# Editing an antibody against PrtN

Our target is the pyocin activator protein PrtN from Pseudomonas.

Target sequence: MKTAFILMAQYDGLAVIPLGRVCADYFPHLSPTKMKIKIACGEIRLPLIAMERSQKSSRGVHVADLAEYIDARRAEAQKGM

Starting antibody Fv, with each chain numbered sequentially: VH: QVQLVQSGGGLVKPGGSLRLSCAASGFTFKNYFMSWIRQAPGKGLEWVSDIYSPNGKKEYADFVKGRLTISRDNVKNSMYLHMNSLRVEDTAVYYCARDDSTEEVWGQGTLVTVSA VL: EIVMTQSPGTLSLSPGETATLSCRASQMVDEYDLAWYQQRRGQAPRLLIYGASRRATDTPDRFRGSGSGTDFILTISRLEPEDFAVYYCQYDSDTTKTFGQGTKLEIK

Predicted structure:
């Protein structure tokens, strides 16, 4: 089963998932603010999408990029087997 | 076990300086955001400062006005609050905290008293 | 600057009752950055709720957070003696953190 298919089912086909929902579902120890910092410093390789150019623009994650991230973490775990 | 142990508080005259220390154990210190929060006697909680990377951006409350500086040493698993030009209104219990949305850990608090 | 205003200032109830504590933001906020803390007398604060509605580790399920936008509620069902404490809401913005002024829950 492809990860992107699972995520589409979870998010009712939403293409860009609000960062707060991504954190709550997949990074529960991180608030959106802390998630932005970890992404900016390169620790979490997950592209953020701003729907507007303003600093107050809400951030989101494209479902395909989240799927790639999950698959990369899974591959890393399997390599230690 | 996860633990934050604080030290370095005390009585100081206005204009003086102190360094508060927060020693961490039981977790991978470098992976966590750390915070200082203070509470004046009989008052509510007030955020002071945050740090993630030793050399990265640090955040401070507006009342700090460059007088308080946060730092961390990931080799010693310790965080510090360098306090300068202290004022009577800085009198408070200062808490260090591991900032984690699901499981925060707080130090026991360190009293700083600024009095002539 | 975002101000978090809590009400009531003091709430007097008996064990077994249900407490409802309010937290209002001065402007729209991201609920995923909203938290609730408990502070018992003589103790450090303890995180109860994060993301407006999610219980932190070891938070009893009688604690329920809700709300979005500007209005947030902490509900404590079936009050136990240890629940009589001060409660703070807290918002984590991109540059600052702001606590509400607190609500004291005291035994009637």
């Amino acid at each position: 089963m492809k990860t992107a298919f699972i995520l589409m089912a979870q998010y009712d086909g939403l293409a860009v998932i609000p960062l707060g929902r991504v954190c709550a579902d997949y990074f529960p120890h991180l608030s959106p603010t802390k998630m932005k910092i970890k992404i900016a410093c390169g620790e979490i390789r997950l592209p953020l999408i701003a729907m507007e150019r303003s600093q107050k623009s809400s951030r989101g994650v494209h479902v395909a990029d989240l799927a790639e991230y999950i698959d990369a973490r899974r591959a890393e775990a399997q390599k230690g087997m | 076990q996860v633990q934050l142990v604080q030290s370095g508080g005390g009585l100081v005259k206005p204009g003086g300086s102190l360094r508060l220390s927060c020693a961490a154990s039981g977790f991978t210190f470098k992976n966590y955001f750390m915070s200082w929060i203070r509470q004046a006697p009989g008052k509510g909680l007030e955020w002071v400062s945050d740090i993630y990377s030793p050399n990265g951006k640090k955040e401070y409350a507006d009342f700090v006005k460059g007088r308080l500086t946060i730092s961390r040493d990931n080799v010693k698993n310790s965080m510090y609050l360098h306090m300068n030009s202290l004022r009577v209104e800085d009198t408070a219990v200062y808490y260090c905290a591991r900032d984690d949305s699901t499981e925060e850990v707080w130090g026991q608090g360190t009293l700083v008293t600024v009095s002539a | 600057e975002i101000v978090m205003t809590q009400s009531p200032g003091t709430l007097s109830l008996s064990p077994g009752e249900t407490a409802t504590l309010s937290c209002r933001a001065s402007q729209m906020v991201d609920e995923y950055d909203l938290a609730w803390y408990q502070q018992r007398r003589g103790q450090a604060p303890r995180l109860l709720i994060y993301g407006a509605s999610r219980r932190a580790t070891d938070t009893p399920d009688r604690f329920r957070g809700s709300g979005s936008g500007t209005d947030f509620i902490l509900t404590i069902s079936r009050l136990e003696p240890e629940d009589f404490a001060v409660y703070y809401c807290q918002y984590d913005s991109d540059t600052t953190k702001t606590f509400g002024q607190g609500t004291k829950l005291e035994i009637k």

All structures and binding changes here are computed predictions, not measurements.

## Round 1: heavy-chain T102A

We begin with T102A in CDR-H3, which is predicted to be harmless. Threonine rests against the target's Pro28, while alanine finds no lasting contact, so that touch seems dispensable here. The starting design remains our reference.

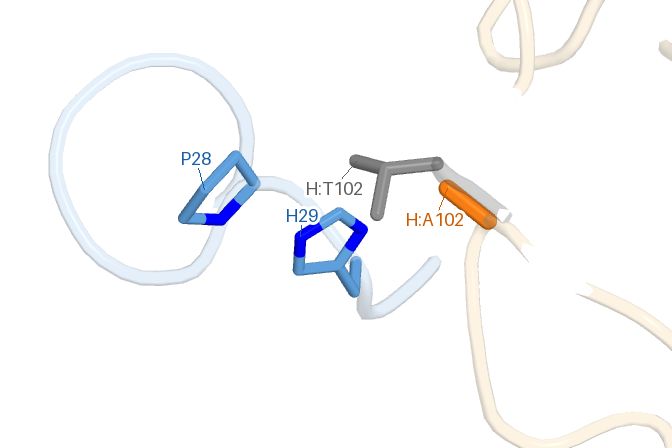
Heavy-chain T102A near Pro28 and His29, with the old side chain gray, the new one orange and target residues blue. These views use one predicted model apiece and draw its polar contacts as dashes; the text counts only contacts that most of the models share.

## Round 2: heavy-chain S101R

Next door, S101R is predicted to strengthen binding greatly. Serine touches the target's His29, pairs with it backbone to backbone, and hydrogen-bonds to the Ser31 backbone. Arginine keeps the His29 contacts, trades the Ser31 bond for bonds to the Pro28 and Leu30 backbones, and lies along Leu30 and Ser31. Its length and hydrogen-bond donors probably suit this loop. This becomes the reference.

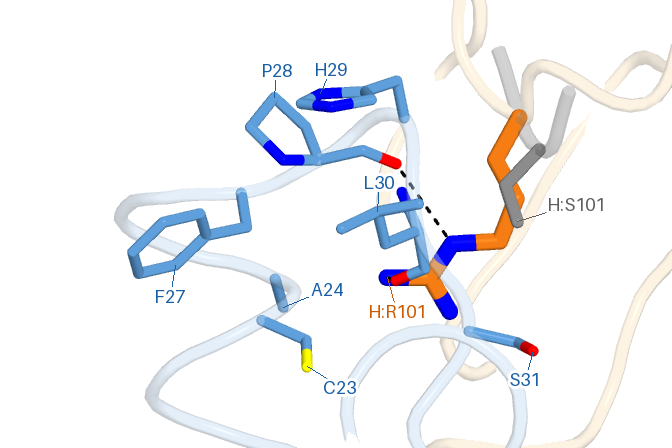
Heavy-chain S101R beside the target's Phe27 through Ser31.

## Round 3: heavy-chain R101K

Lysine at the same position is predicted to be very harmful. It still meets the target's His29 and Ser31, but loses the Leu30 packing and the bonds to Pro28 and Leu30. Positive charge alone, it seems, cannot replace arginine's broad guanidinium group. We keep arginine.

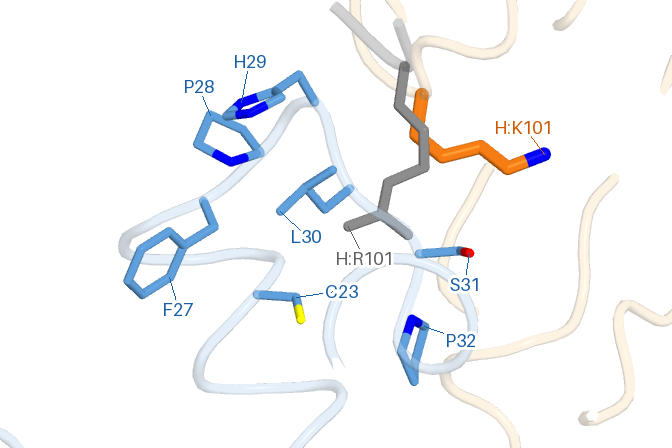
Heavy-chain R101K beside the target's Pro28 through Pro32.

## Round 4: light-chain D33W

In CDR-L1, D33W is predicted to weaken binding sharply. Both residues touch the target's Pro32, so tryptophan gains no partner, while heavy-chain Arg101 loses its bond to the Leu30 backbone. The bulky ring may disturb that arrangement. Aspartate stays.

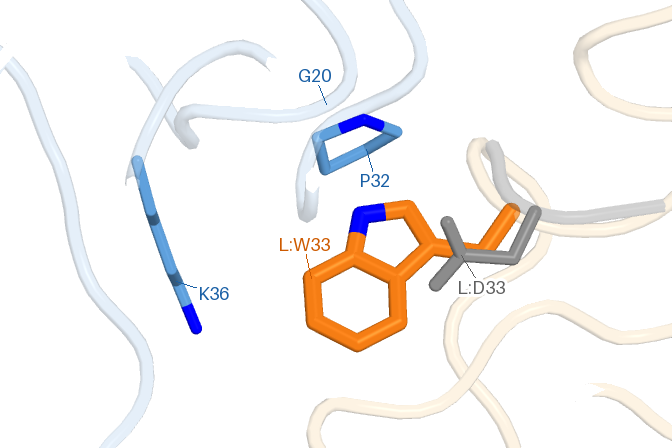
Light-chain D33W near the target's Gly20, Pro32 and Lys36.

## Round 5: light-chain Y32D

One position back, Y32D brings a large predicted weakening of binding. Tyrosine covers the target's helical Gly20 and Arg21, whereas aspartate touches only Pro32. Light-chain Arg54 also loses its bonds to Ala24 and Asp25, and light-chain Asp92 its bond to Ser31. Glycine leaves a flat spot that a ring probably covers well, and we keep tyrosine.

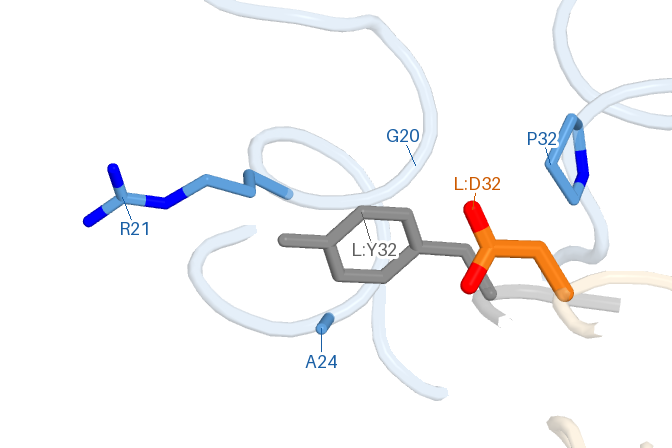
Light-chain Y32D near the target's Gly20, Arg21, Ala24 and Pro32.

## Round 6: heavy-chain Y52P

Now to CDR-H2, where Y52P is predicted to be harmful. Tyrosine lies against the target's Ile37, Lys38 and Glu43, and hydrogen-bonds to Glu43. Proline holds none of these contacts, presumably for want of reach and a donor group. The reference stands.

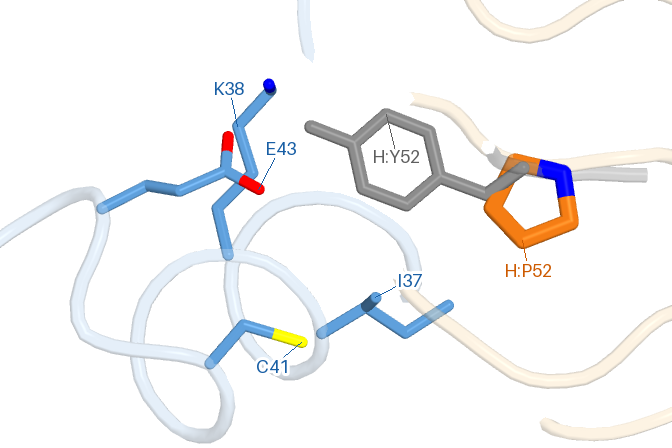
Heavy-chain Y52P facing the target's Ile37, Lys38, Cys41 and Glu43.

## Round 7: light-chain D94Q

Binding is predicted to weaken with D94Q in CDR-L3. Aspartate hydrogen-bonds to the target's Thr33 and forms a salt bridge with Lys36. Neutral glutamine manages only a hydrogen bond to Lys36, which suggests that the charge matters. We leave this edit behind.

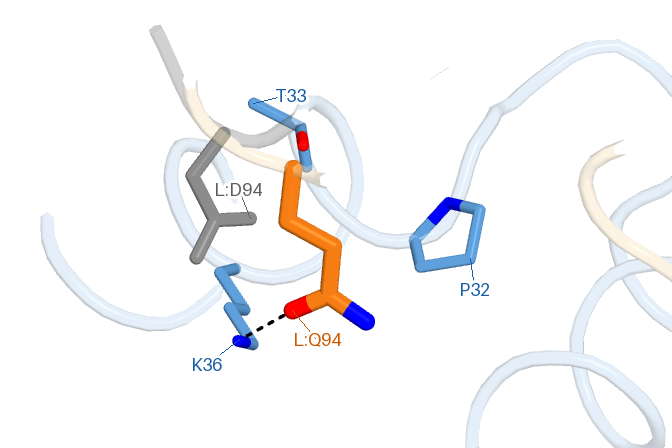
Light-chain D94Q near the target's Pro32, Thr33 and Lys36.

## Round 8: light-chain D92E

In the same loop, D92E is predicted to be very helpful. In the reference, aspartate only hydrogen-bonds to the target's Ser31. Glutamate keeps that bond, leans on Thr33 and forms a salt bridge with Lys34. One extra methylene apparently lets the acid serve Ser31 and Lys34 together. Our new reference carries S101R and D92E.

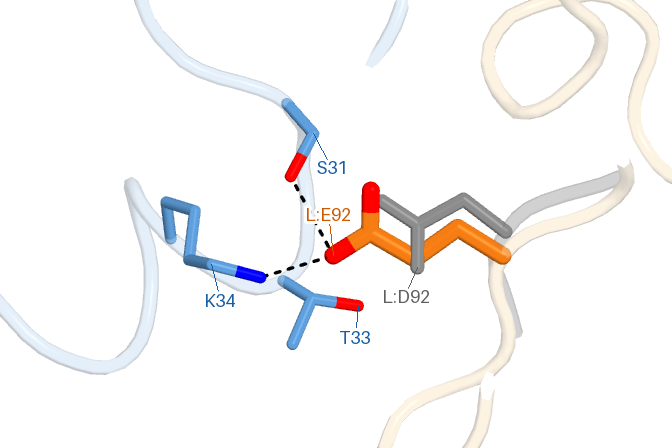
Light-chain D92E beside the target's Ser31, Thr33 and Lys34.

## Round 9: heavy-chain D50E

The same substitution in CDR-H2, D50E, leaves predicted binding about unchanged. Aspartate already forms a salt bridge with the target's Lys34, and glutamate merely adds some packing against it. Extra length seems to offer little once the charge is within reach. We stay with aspartate.

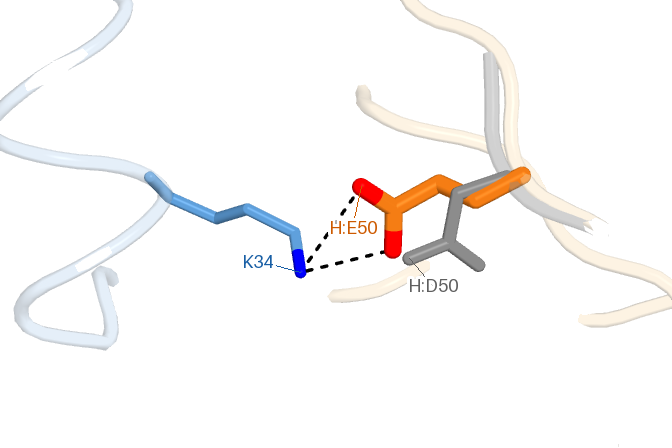
Heavy-chain D50E beside the target's Lys34.

## Round 10: heavy-chain F33Q

F33Q, in CDR-H1, is predicted to weaken binding severely. Phenylalanine spans the target's Lys34, Ile37 and Lys38, while glutamine touches only Lys34. Neighbors pick up some packing, but heavy-chain Asp50 loses its salt bridge and heavy-chain Tyr52 lets go of Glu43. The ring likely suits the greasy surface formed by isoleucine and the lysine stems, and it stays.

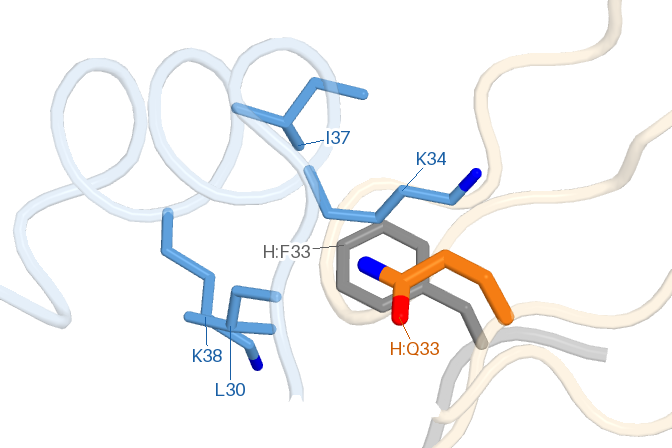
Heavy-chain F33Q facing the target's Leu30, Lys34, Ile37 and Lys38.

## Round 11: heavy-chain T102A

We return to T102A on the current reference, and this time it is predicted to be harmful. Alanine touches the target's His29 instead of Pro28, and light-chain Tyr50 loses Pro28 too. That may explain the difference from round 1: an edit's effect can depend on its surroundings. Threonine stays.

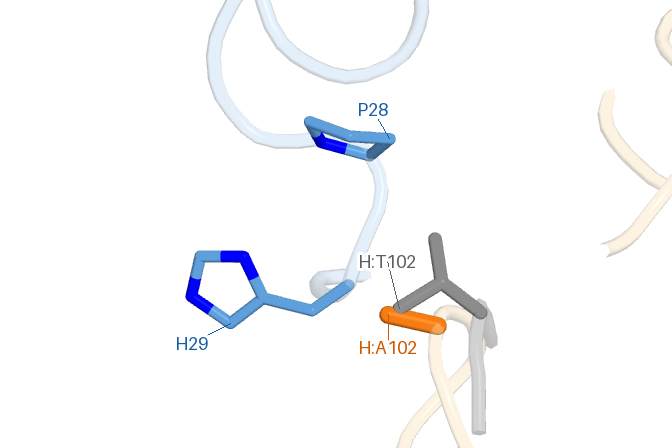
Heavy-chain T102A beside the target's Pro28 and His29.

## Round 12: light-chain Y32R

Arginine in place of light-chain Tyr32 is predicted to be very harmful. It touches the target's Gly20 and bonds to its backbone, but gives up Arg21. Heavy-chain Arg101 also loses its bonds to Pro28 and Leu30, and heavy-chain Asp50 its salt bridge. Neither charge has replaced tyrosine, which suggests that the ring helps seat the wider interface. The reference holds.

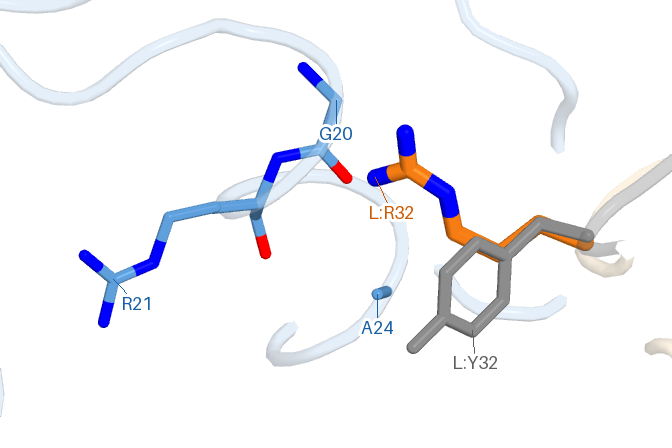
Light-chain Y32R near the target's Gly20, Arg21 and Ala24, with the old binder laid onto the new pose.

## Round 13: heavy-chain R101S

Restoring the original serine with R101S is predicted to weaken binding greatly. Serine keeps the target's His29 and regains its bond to the Ser31 backbone, but the bonds to Pro28 and Leu30 disappear. Arginine's reach evidently still matters with light-chain Glu92 in place, so we retain it.

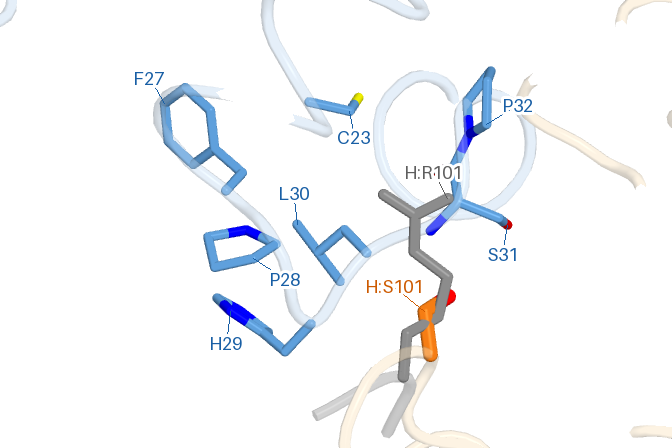
Heavy-chain R101S beside the target's Pro28 through Pro32.

## Round 14: heavy-chain R101Y

With R101Y, predicted binding weakens. Tyrosine spreads over the target's Cys23, Ala24, Leu30, Ser31 and Pro32, but makes none of arginine's hydrogen bonds. Heavy-chain Asp100 and Thr102 pick up bonds to His29 and Pro28, respectively. These gains may explain why tyrosine costs less than lysine or serine, but we keep arginine.

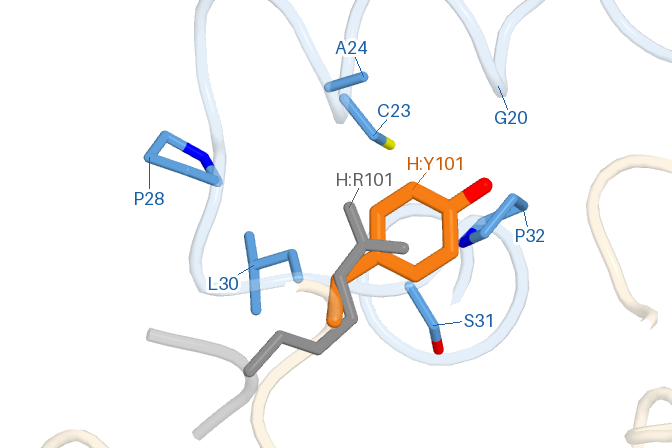
Heavy-chain R101Y among the target's Cys23, Ala24, Leu30, Ser31 and Pro32.

## Round 15: light-chain K97V

Back in CDR-L3, K97V is predicted to be harmless. Lysine sits near the target's like-charged Lys34, and valine has no lasting target contact. You might expect a gain from removing that repulsion, but perhaps the surrounding acids already soften it. The reference is unchanged.

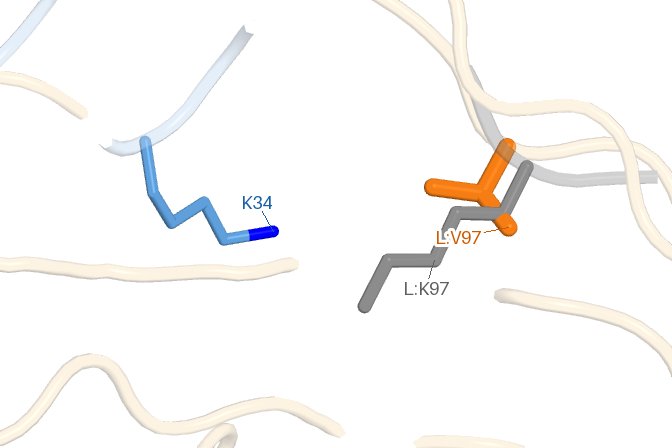
Light-chain K97V near the target's Lys34.

## Round 16: light-chain E92G

The prediction for E92G is much weaker binding. Without a side chain, the position loses its hydrogen bond to the target's Ser31, its packing on Thr33 and its salt bridge with Lys34. A new bond from the light-chain Asp94 backbone to Thr33 apparently cannot compensate. Glutamate stays.

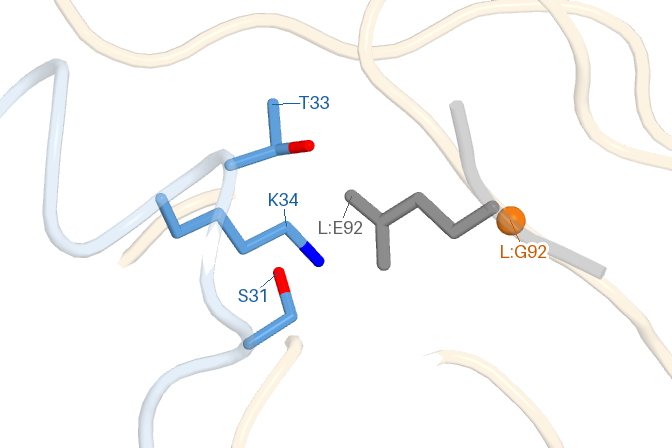
Light-chain E92G beside the target's Ser31, Thr33 and Lys34.

## Round 17: heavy-chain Y52R

Y52R is predicted to be very harmful. Tyrosine contacts the target's Lys38 and Glu43, but arginine touches only Ile37 and forms no salt bridge with Glu43. Heavy-chain Phe33 loses Lys38, and heavy-chain Asp50 loses Lys34. Added positive charge probably sits poorly beside these lysines, and we drop the edit.

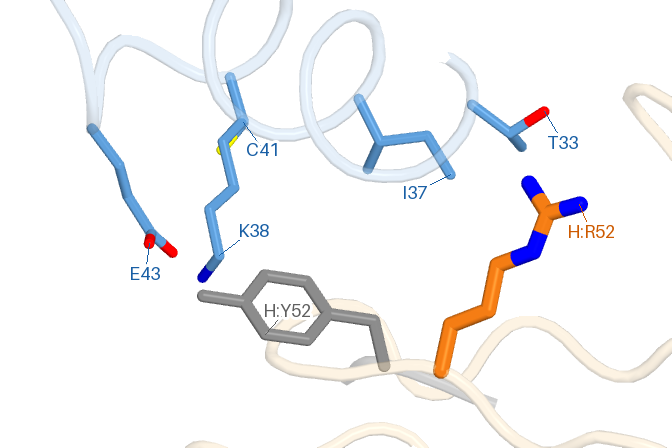
Heavy-chain Y52R near the target's Ile37, Lys38, Cys41 and Glu43.

## Round 18: heavy-chain Y52M

Methionine at this position is predicted to weaken binding. It settles against the target's Lys34 and Ile37, abandoning Lys38 and Glu43. Heavy-chain Pro54 now touches Cys41 and Glu43, but tyrosine's hydrogen bond is gone, as it was with proline and arginine. Hydrophobic packing alone seems insufficient, so tyrosine stays.

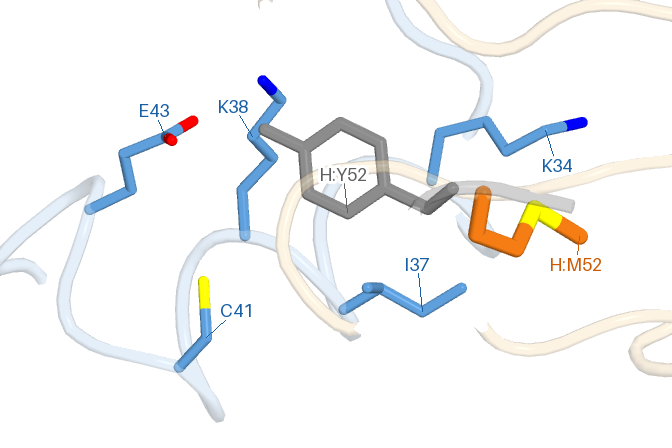
Heavy-chain Y52M near the target's Lys34, Ile37, Lys38 and Glu43.

## The resulting design

The best design is the reference from round 8, carrying heavy-chain S101R and light-chain D92E. Its interface is modelled with confidence, and it is predicted to bind far more strongly than the start.

Final sequence: VH: QVQLVQSGGGLVKPGGSLRLSCAASGFTFKNYFMSWIRQAPGKGLEWVSDIYSPNGKKEYADFVKGRLTISRDNVKNSMYLHMNSLRVEDTAVYYCARDDRTEEVWGQGTLVTVSA VL: EIVMTQSPGTLSLSPGETATLSCRASQMVDEYDLAWYQQRRGQAPRLLIYGASRRATDTPDRFRGSGSGTDFILTISRLEPEDFAVYYCQYESDTTKTFGQGTKLEIK

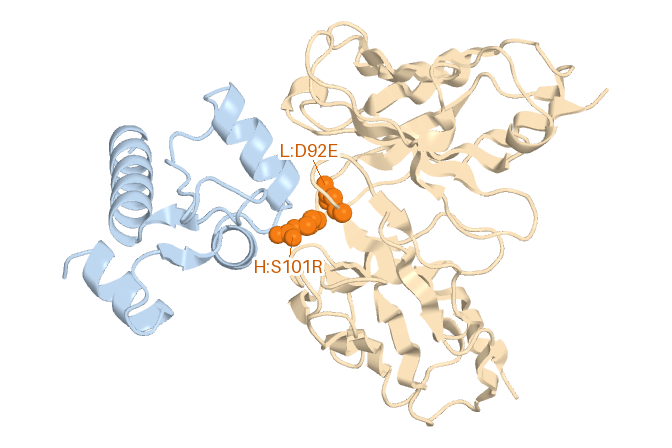
The whole final complex, with the target pale blue, the binder pale orange and the changed side chains as orange spheres.

## What PrtN wants from a binder

Along the target's loop from Pro28 to Ser31, the predictions favor a long side chain that donates hydrogen bonds to the backbone: arginine at heavy-chain 101, with heavy-chain Thr102 beside it on Pro28.

Around the target's lysines, they favor acids that reach. Light-chain Glu92 joins heavy-chain Asp50 and Asp99 at Lys34, and light-chain Asp94 pairs with Lys36.

On the helical surfaces, they favor aromatic rings: light-chain Tyr32 over Gly20 and Arg21, heavy-chain Phe33 across Lys34, Ile37 and Lys38, and heavy-chain Tyr52 on Lys38, with a hydrogen bond to Glu43.

They argue against replacing those rings or Arg101, stripping the charge from light-chain 92 or 94, and putting tryptophan at light-chain 33. Lengthening heavy-chain Asp50 or swapping light-chain Lys97 for valine makes little predicted difference.